# Nanobody edits against a Flammeovirga HPt domain-containing protein

Target, an HPt domain-containing protein from Flammeovirga: MLTDVDFDGLYDIADGDEEFLFSILLVIEKNLKEYPSEMTALLNNNAILEFGKKAHKLKSSTAYLGHQELEELLIFMEDALNHEKTELEEKLKQLTMLSEAVLVNIHKKIEELS

Starting nanobody, numbered sequentially along the chain: EVQLVESGGGLVQPGGSLTLSCAASGFTDSIVYMAWYRQAPGKKRELVAGIDVYGYTRYMDSVKGRFTISRDNAKNSVYLQMNSLRAEDTAVYYCATISPSTTISSLDESYLWGQGTLVTVSS

All structures and outcomes here were computed rather than measured, so read every effect on binding as a prediction.

## Trial 1: S105T+S110D

S105T+S110D is expected to reduce affinity relative to the starting template. In the binder's CDR3, Ser110 had rested against target Phe20, while Ser105 only grazed Ile13 and Phe20. The variant had no reliable pose. A charged aspartate may suit that aromatic neighbor poorly, but the edits were not separated.

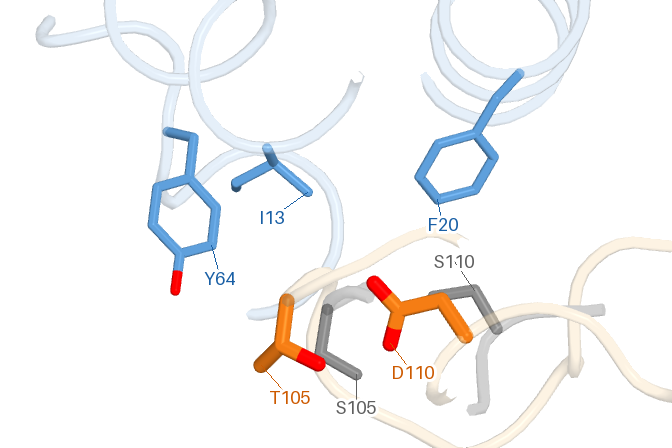
S105T+S110D near target Ile13, Phe20 and Tyr64, with old side chains gray, new ones orange and target residues blue. Each close-up shows one of several predicted models, with close polar atoms joined by dashes; only those that persist from model to model count as bonds in the text.

## Trial 2: Y33N+I98M

Y33N+I98M is expected to hurt. Binder Tyr33 in CDR1 had hydrogen-bonded to target Glu19 and lain against Phe22, Ser23 and Leu26, while CDR3 Ile98 met target Phe20, Ser23 and Val27. The variant could not be placed confidently, perhaps because small, polar asparagine and flexible methionine covered this helical surface less well.

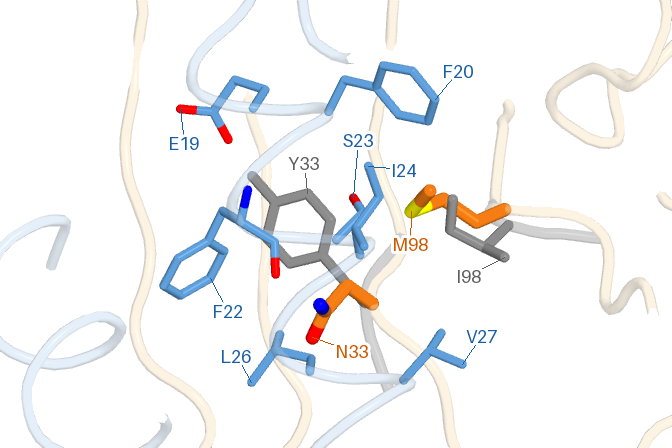
Y33N+I98M laid onto the template's pose, near target Glu19, Phe20, Phe22, Ser23, Leu26 and Val27.

## Trial 3: R58F

Affinity is expected to fall with R58F. The binder's CDR2 Arg58 had formed a salt bridge with target Glu19, packed against Glu19 and Phe22, and hydrogen-bonded to the Leu113 backbone. Phenylalanine can supply neither polar interaction, which may explain why no dependable pose emerged.

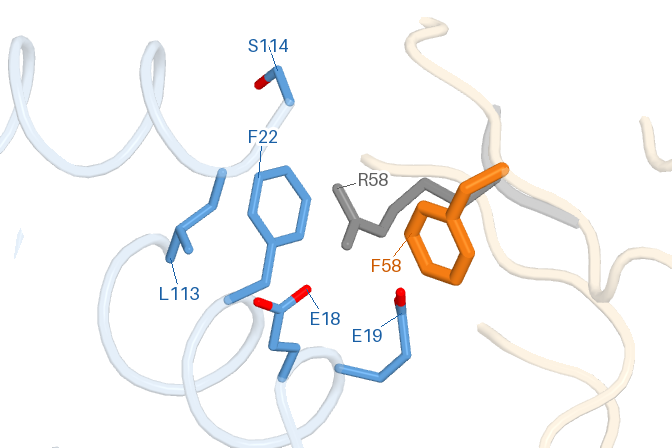
R58F overlaid on the template's pose, with target Glu19, Phe22 and Leu113.

## Trial 4: Y54K+S106L

Together, Y54K+S106L are expected to weaken binding. CDR2 Tyr54 had hydrogen-bonded to target Lys33, and CDR3 Ser106 had only brushed target Ile13 and Phe20. The variant's placement was uncertain. Repulsion between the lysines is plausible, although the larger leucine could also have contributed.

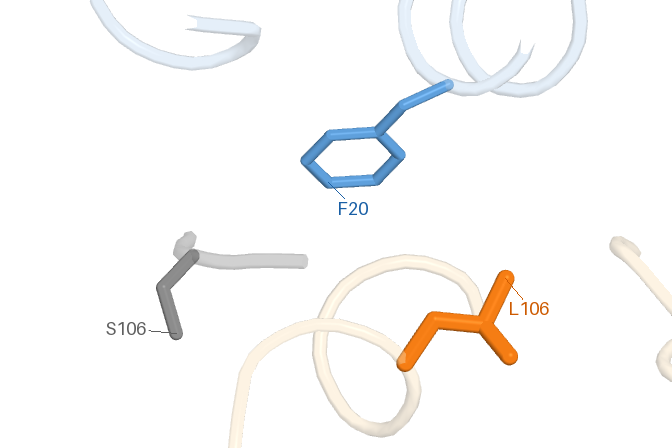
S106L laid onto the template's pose beside target Phe20.

## Trial 5: R58Y

R58Y is expected to hurt binding. Like phenylalanine, tyrosine at this binder position gave no trustworthy pose. Its hydroxyl can donate a hydrogen bond, so the result suggests that arginine's charge or reach toward target Glu19 and Leu113 mattered.

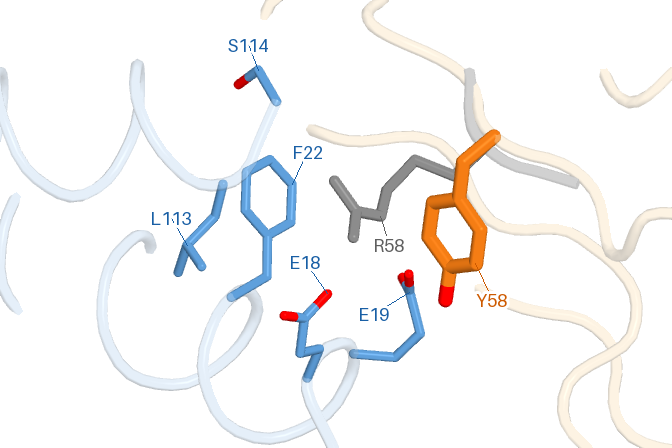
R58Y overlaid on the template's pose, with target Glu19, Phe22 and Leu113.

## Trial 6: L107R

L107R is expected to enhance affinity greatly, and the variant became the template. CDR3 Leu107 had packed against target Asp17 and Phe20. Arginine kept both contacts and added a salt bridge to Asp17, probably a better match for this acidic loop residue.

Elsewhere, binder Tyr37 gained a hydrogen bond to Asp17, and binder Pro100 gained packing against target Lys30 and a backbone hydrogen bond to Asn31. Binder Asp29 lost its packing and salt bridge with Lys30, and binder Ile98 left Phe20.

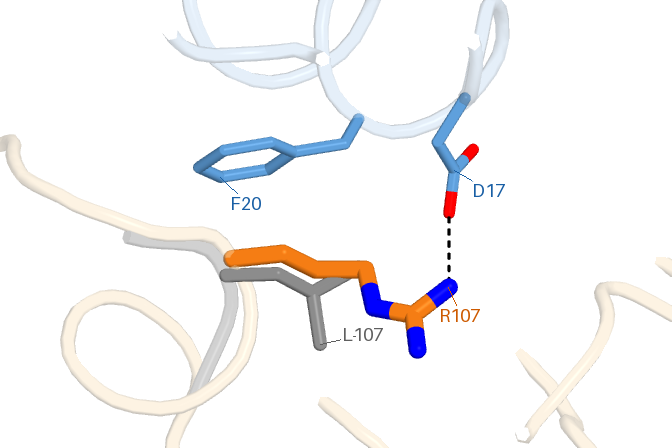
L107R beside target Asp17 and Phe20.

## Trial 7: I98S+Y111A

I98S+Y111A is expected to reduce affinity sharply. Binder Ile98 had covered target Ser23 and Val27, while CDR3 Tyr111 lay against target Phe20 and Ser23 and hydrogen-bonded to the latter. No reliable pose remained, presumably because shrinking both side chains removed too much packing.

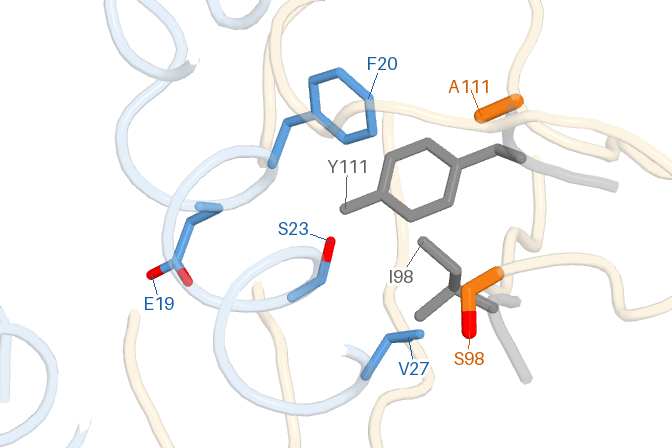
I98S+Y111A laid onto the template's pose, near target Glu19, Phe20, Ser23 and Val27.

## Trial 8: I104S

A large loss of affinity is expected from I104S. CDR3 Ile104 had nestled against target Ile24, Ser61 and Tyr64, whereas serine scarcely reached Tyr64. Other contacts rearranged: binder Asp29 gained a salt bridge to target Lys57, for example, and binder Tyr37 lost its bond to Asp17. The gains apparently could not replace isoleucine's hydrophobic bulk.

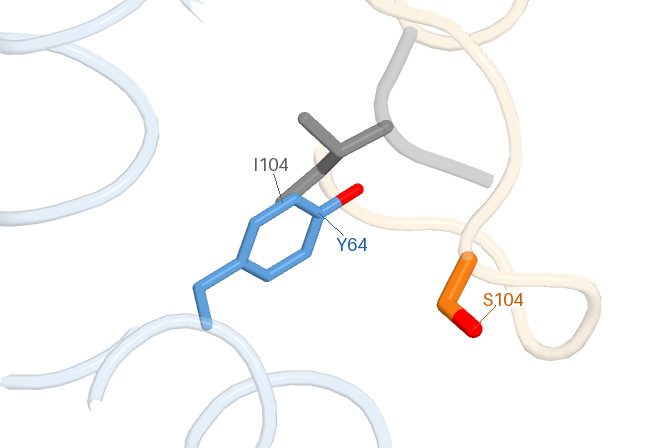
I104S near target Tyr64, with the old binder laid onto the new pose.

## Trial 9: P100V+S101W

P100V+S101W is expected to leave affinity about unchanged, and the template stayed. In CDR3, Val100 reproduced proline's contacts with target Lys30 and Asn31. Trp101 made a backbone hydrogen bond to target Lys57, which Ser101 had only skimmed, and binder Tyr56 met target Ser114. The contacts did not explain why these additions brought no benefit.

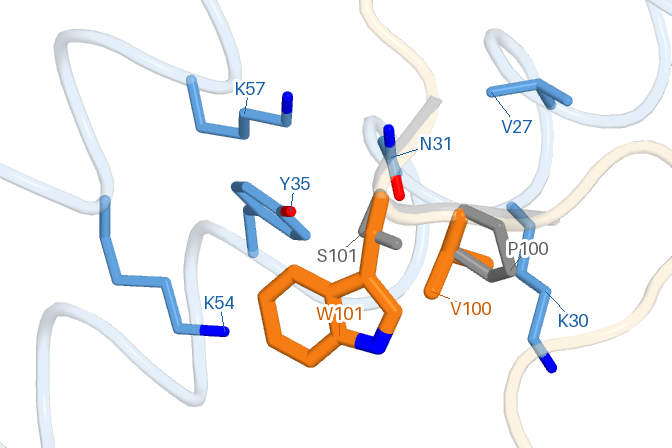
P100V+S101W among target Lys30, Asn31, Tyr35 and Lys57.

## Trial 10: I98L+S99R

I98L+S99R is expected to hurt. Binder Leu98 kept target Ser23 and Val27 and added Phe20 and Ile24, but Arg99 found no stable partner where Ser99 had grazed Val27. Binder Tyr37 lost its bond to Asp17, and binder Pro100 lost its contacts with Lys30 and Asn31. Those losses may have outweighed the broader packing.

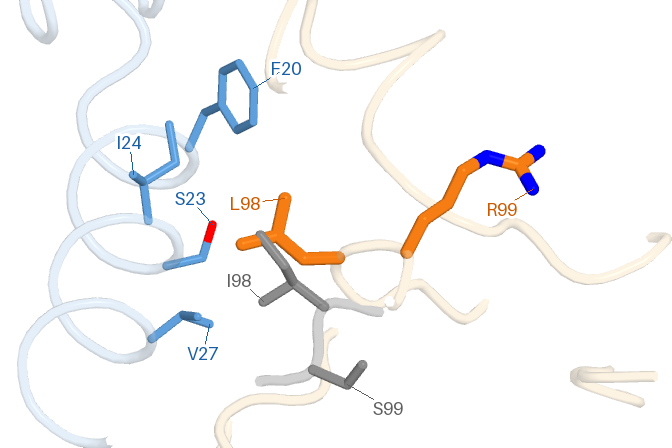
I98L+S99R beside target Phe20, Ser23, Ile24 and Val27.

## Trial 11: Y111L

On its own, Y111L is expected to reduce affinity greatly. The variant had no convincing pose. Leucine is hydrophobic but lacks a ring and a hydroxyl, suggesting that binder Tyr111 relied on aromatic packing against target Phe20, its hydrogen bond to Ser23, or both.

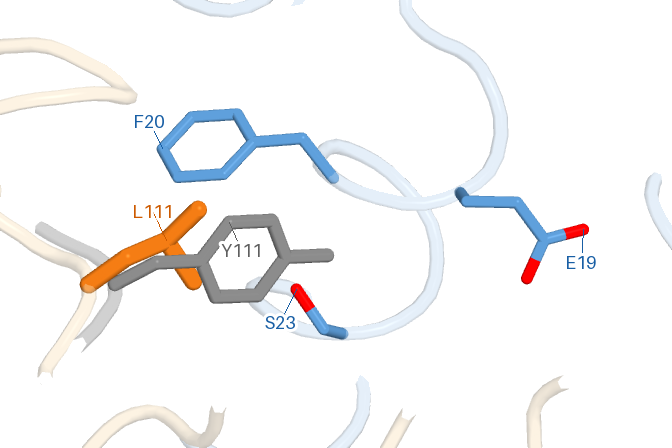
Y111L near target Glu19, Phe20 and Ser23.

## Trial 12: R58N+Y111L

R58N+Y111L is expected to hurt severely. In this template, binder Arg58 formed salt bridges with target Glu18 and Glu19, which short, neutral asparagine cannot do. The variant could not be placed reliably, but Y111L alone had already had that effect, so the cost of R58N remained unclear.

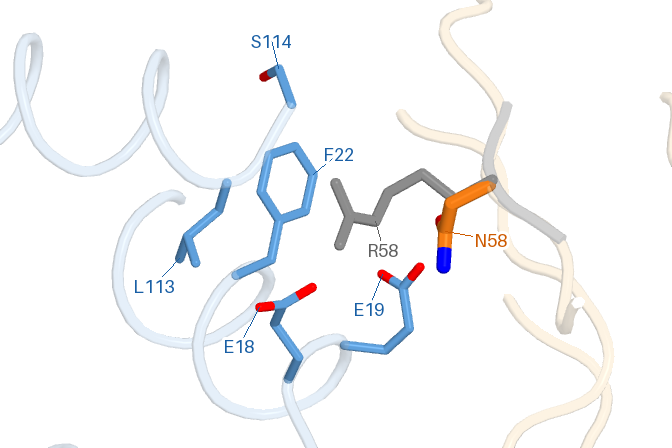
R58N overlaid on the template's pose, with target Glu18, Glu19, Phe22 and Leu113.

## Trial 13: I98L+P100S

I98L+P100S is expected to help, and both edits joined the template. Binder Leu98 added target Ile24 to the packing against Ser23 and Val27, while Ser100 preserved proline's contacts with target Lys30 and Asn31. Binder Ser30 also met Lys30, although binder Tyr111 stopped packing against Ser23. Leucine's shape may fit the helix better, or serine may have relaxed the loop, but neither edit was tested alone.

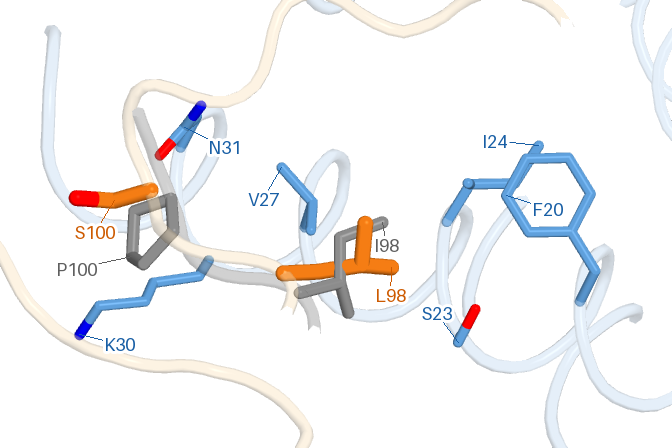
I98L+P100S along target Ser23, Ile24, Val27, Lys30 and Asn31.

## Trial 14: S101G+S105T

Lower affinity is expected with S101G+S105T. Binder position 101 traded a faint contact with target Lys57 for one with Tyr35, and position 105 still only brushed Ile13, Phe20 and Tyr64. Binder Ile104 lost its packing against target Ile28, hinting that the edits disturbed the loop between them.

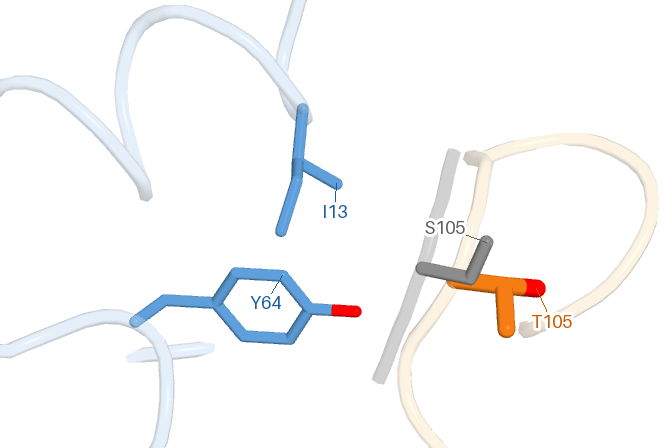
S105T near target Ile13 and Tyr64.

## Trial 15: S99R

S99R is expected to reduce affinity. Both serine and arginine at this binder position made only glancing contact with target Val27, so the contacts offered no explanation. The result did suggest that S99R had contributed to the setback in trial 10.

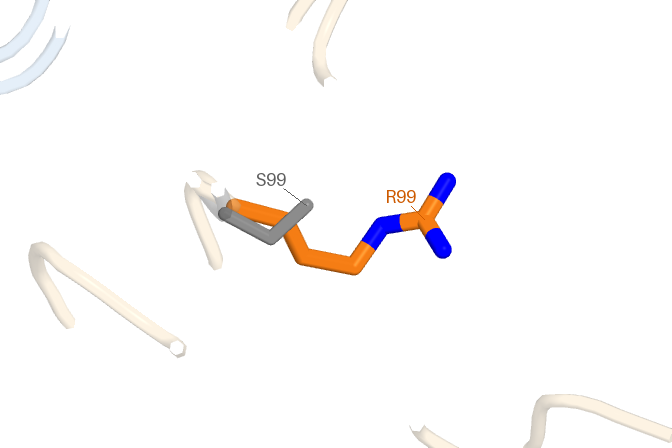
S99R, with no target residue close enough to be drawn.

## Trial 16: S30N+R58L

S30N+R58L is expected to hurt badly. In CDR1, Asn30 packed against target Lys30 as serine had. Binder Leu58 kept target Phe22 but lost Glu19 and the Leu113 backbone bond. The pose shifted, and binder Leu98 came away from Ile24. Given the other replacements of Arg58, losing its polar interactions was the likelier cause.

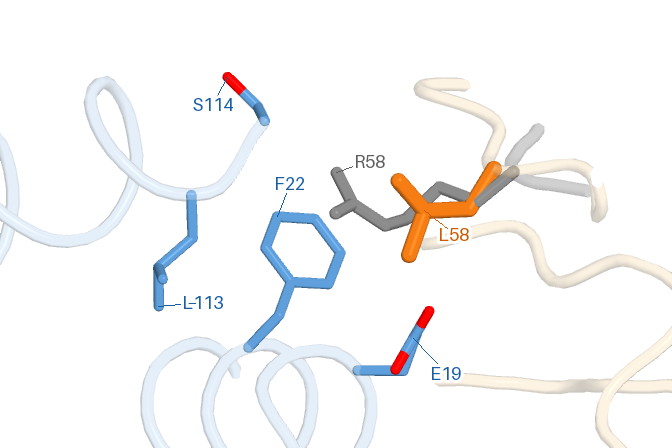
R58L with target Glu19, Phe22, Leu113 and Ser114.

## Trial 17: D52S+S101Q

D52S+S101Q is expected to enhance affinity, and the pair was carried forward. CDR2 position 52 only grazed target Leu26 before and after. Where binder Ser101 had hardly reached target Lys57, Gln101 made a backbone hydrogen bond to it and also hydrogen-bonded to Tyr35. Binder Ser100 and Ile104 lost packing against Lys30 and Val27, respectively. The new bonds offer a plausible explanation, though removing Asp52's charge may also have mattered.

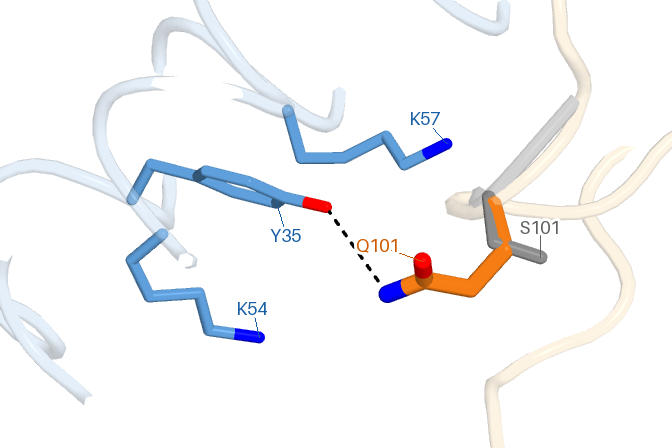
S101Q beside target Tyr35, Lys54 and Lys57.

## Trial 18: Q101K

Q101K is expected to hurt, so the template kept glutamine. Binder Lys101 retained the backbone bond to target Lys57 but lost the hydrogen bond to Tyr35. That pointed to a role for glutamine's amide, although positive charge near Lys57 could also have been unfavorable.

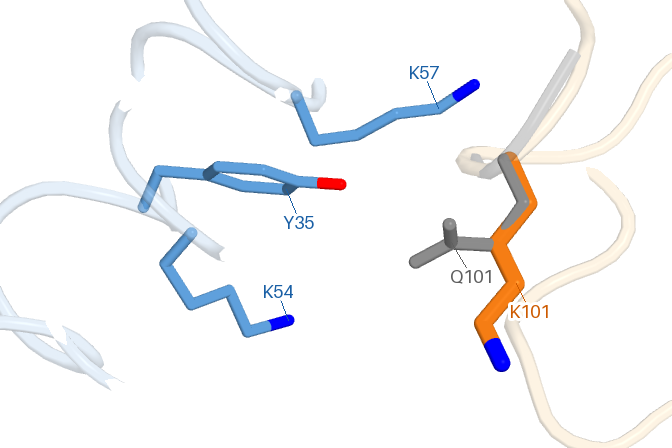
Q101K beside target Tyr35, Lys54 and Lys57.

## The best design and what the predictions favor

The best design carried D52S+I98L+P100S+S101Q+L107R. Its interface was modeled with confidence, and it is expected to bind far better than the starting nanobody.

Final sequence: EVQLVESGGGLVQPGGSLTLSCAASGFTDSIVYMAWYRQAPGKKRELVAGISVYGYTRYMDSVKGRFTISRDNAKNSVYLQMNSLRAEDTAVYYCATLSSQTTISSRDESYLWGQGTLVTVSS

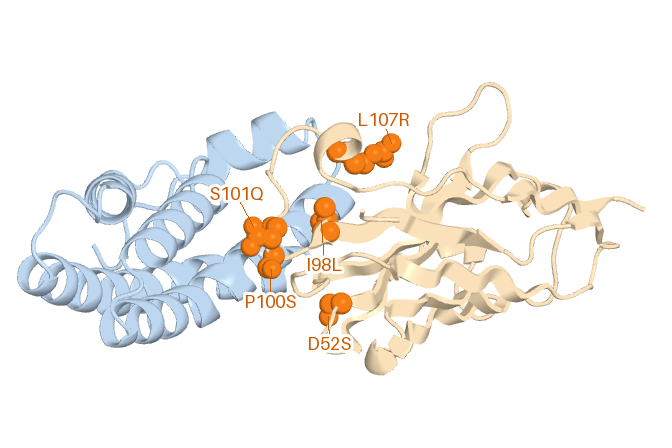
The whole final complex, with the target pale blue, the binder pale orange and side chains that differ from the start as orange spheres.

The predictions favor arginines facing the target's acidic residues: binder Arg107 at Asp17, and binder Arg58 at Glu19 and the Leu113 backbone. Along the target surface from Phe20 to Ile28, they favor substantial nonpolar or aromatic side chains, especially the binder's Ile104 and Tyr111, with leucine or isoleucine at 98. Binder Val32 and Tyr33 also covered this surface, though neither was tested alone. Toward target Asn31, Tyr35 and Lys57, they favor backbone hydrogen bonds from binder positions 100 and 101, with a neutral glutamine at 101 reaching Tyr35.

They argue against replacing binder Arg58 with neutral residues, even aromatic ones, shrinking Ile104 to serine, or removing Tyr111's ring and hydroxyl. Positive charge needs a suitable partner: it is expected to help at 107, opposite an aspartate, but to hurt at 99 and 101, where it formed no salt bridge.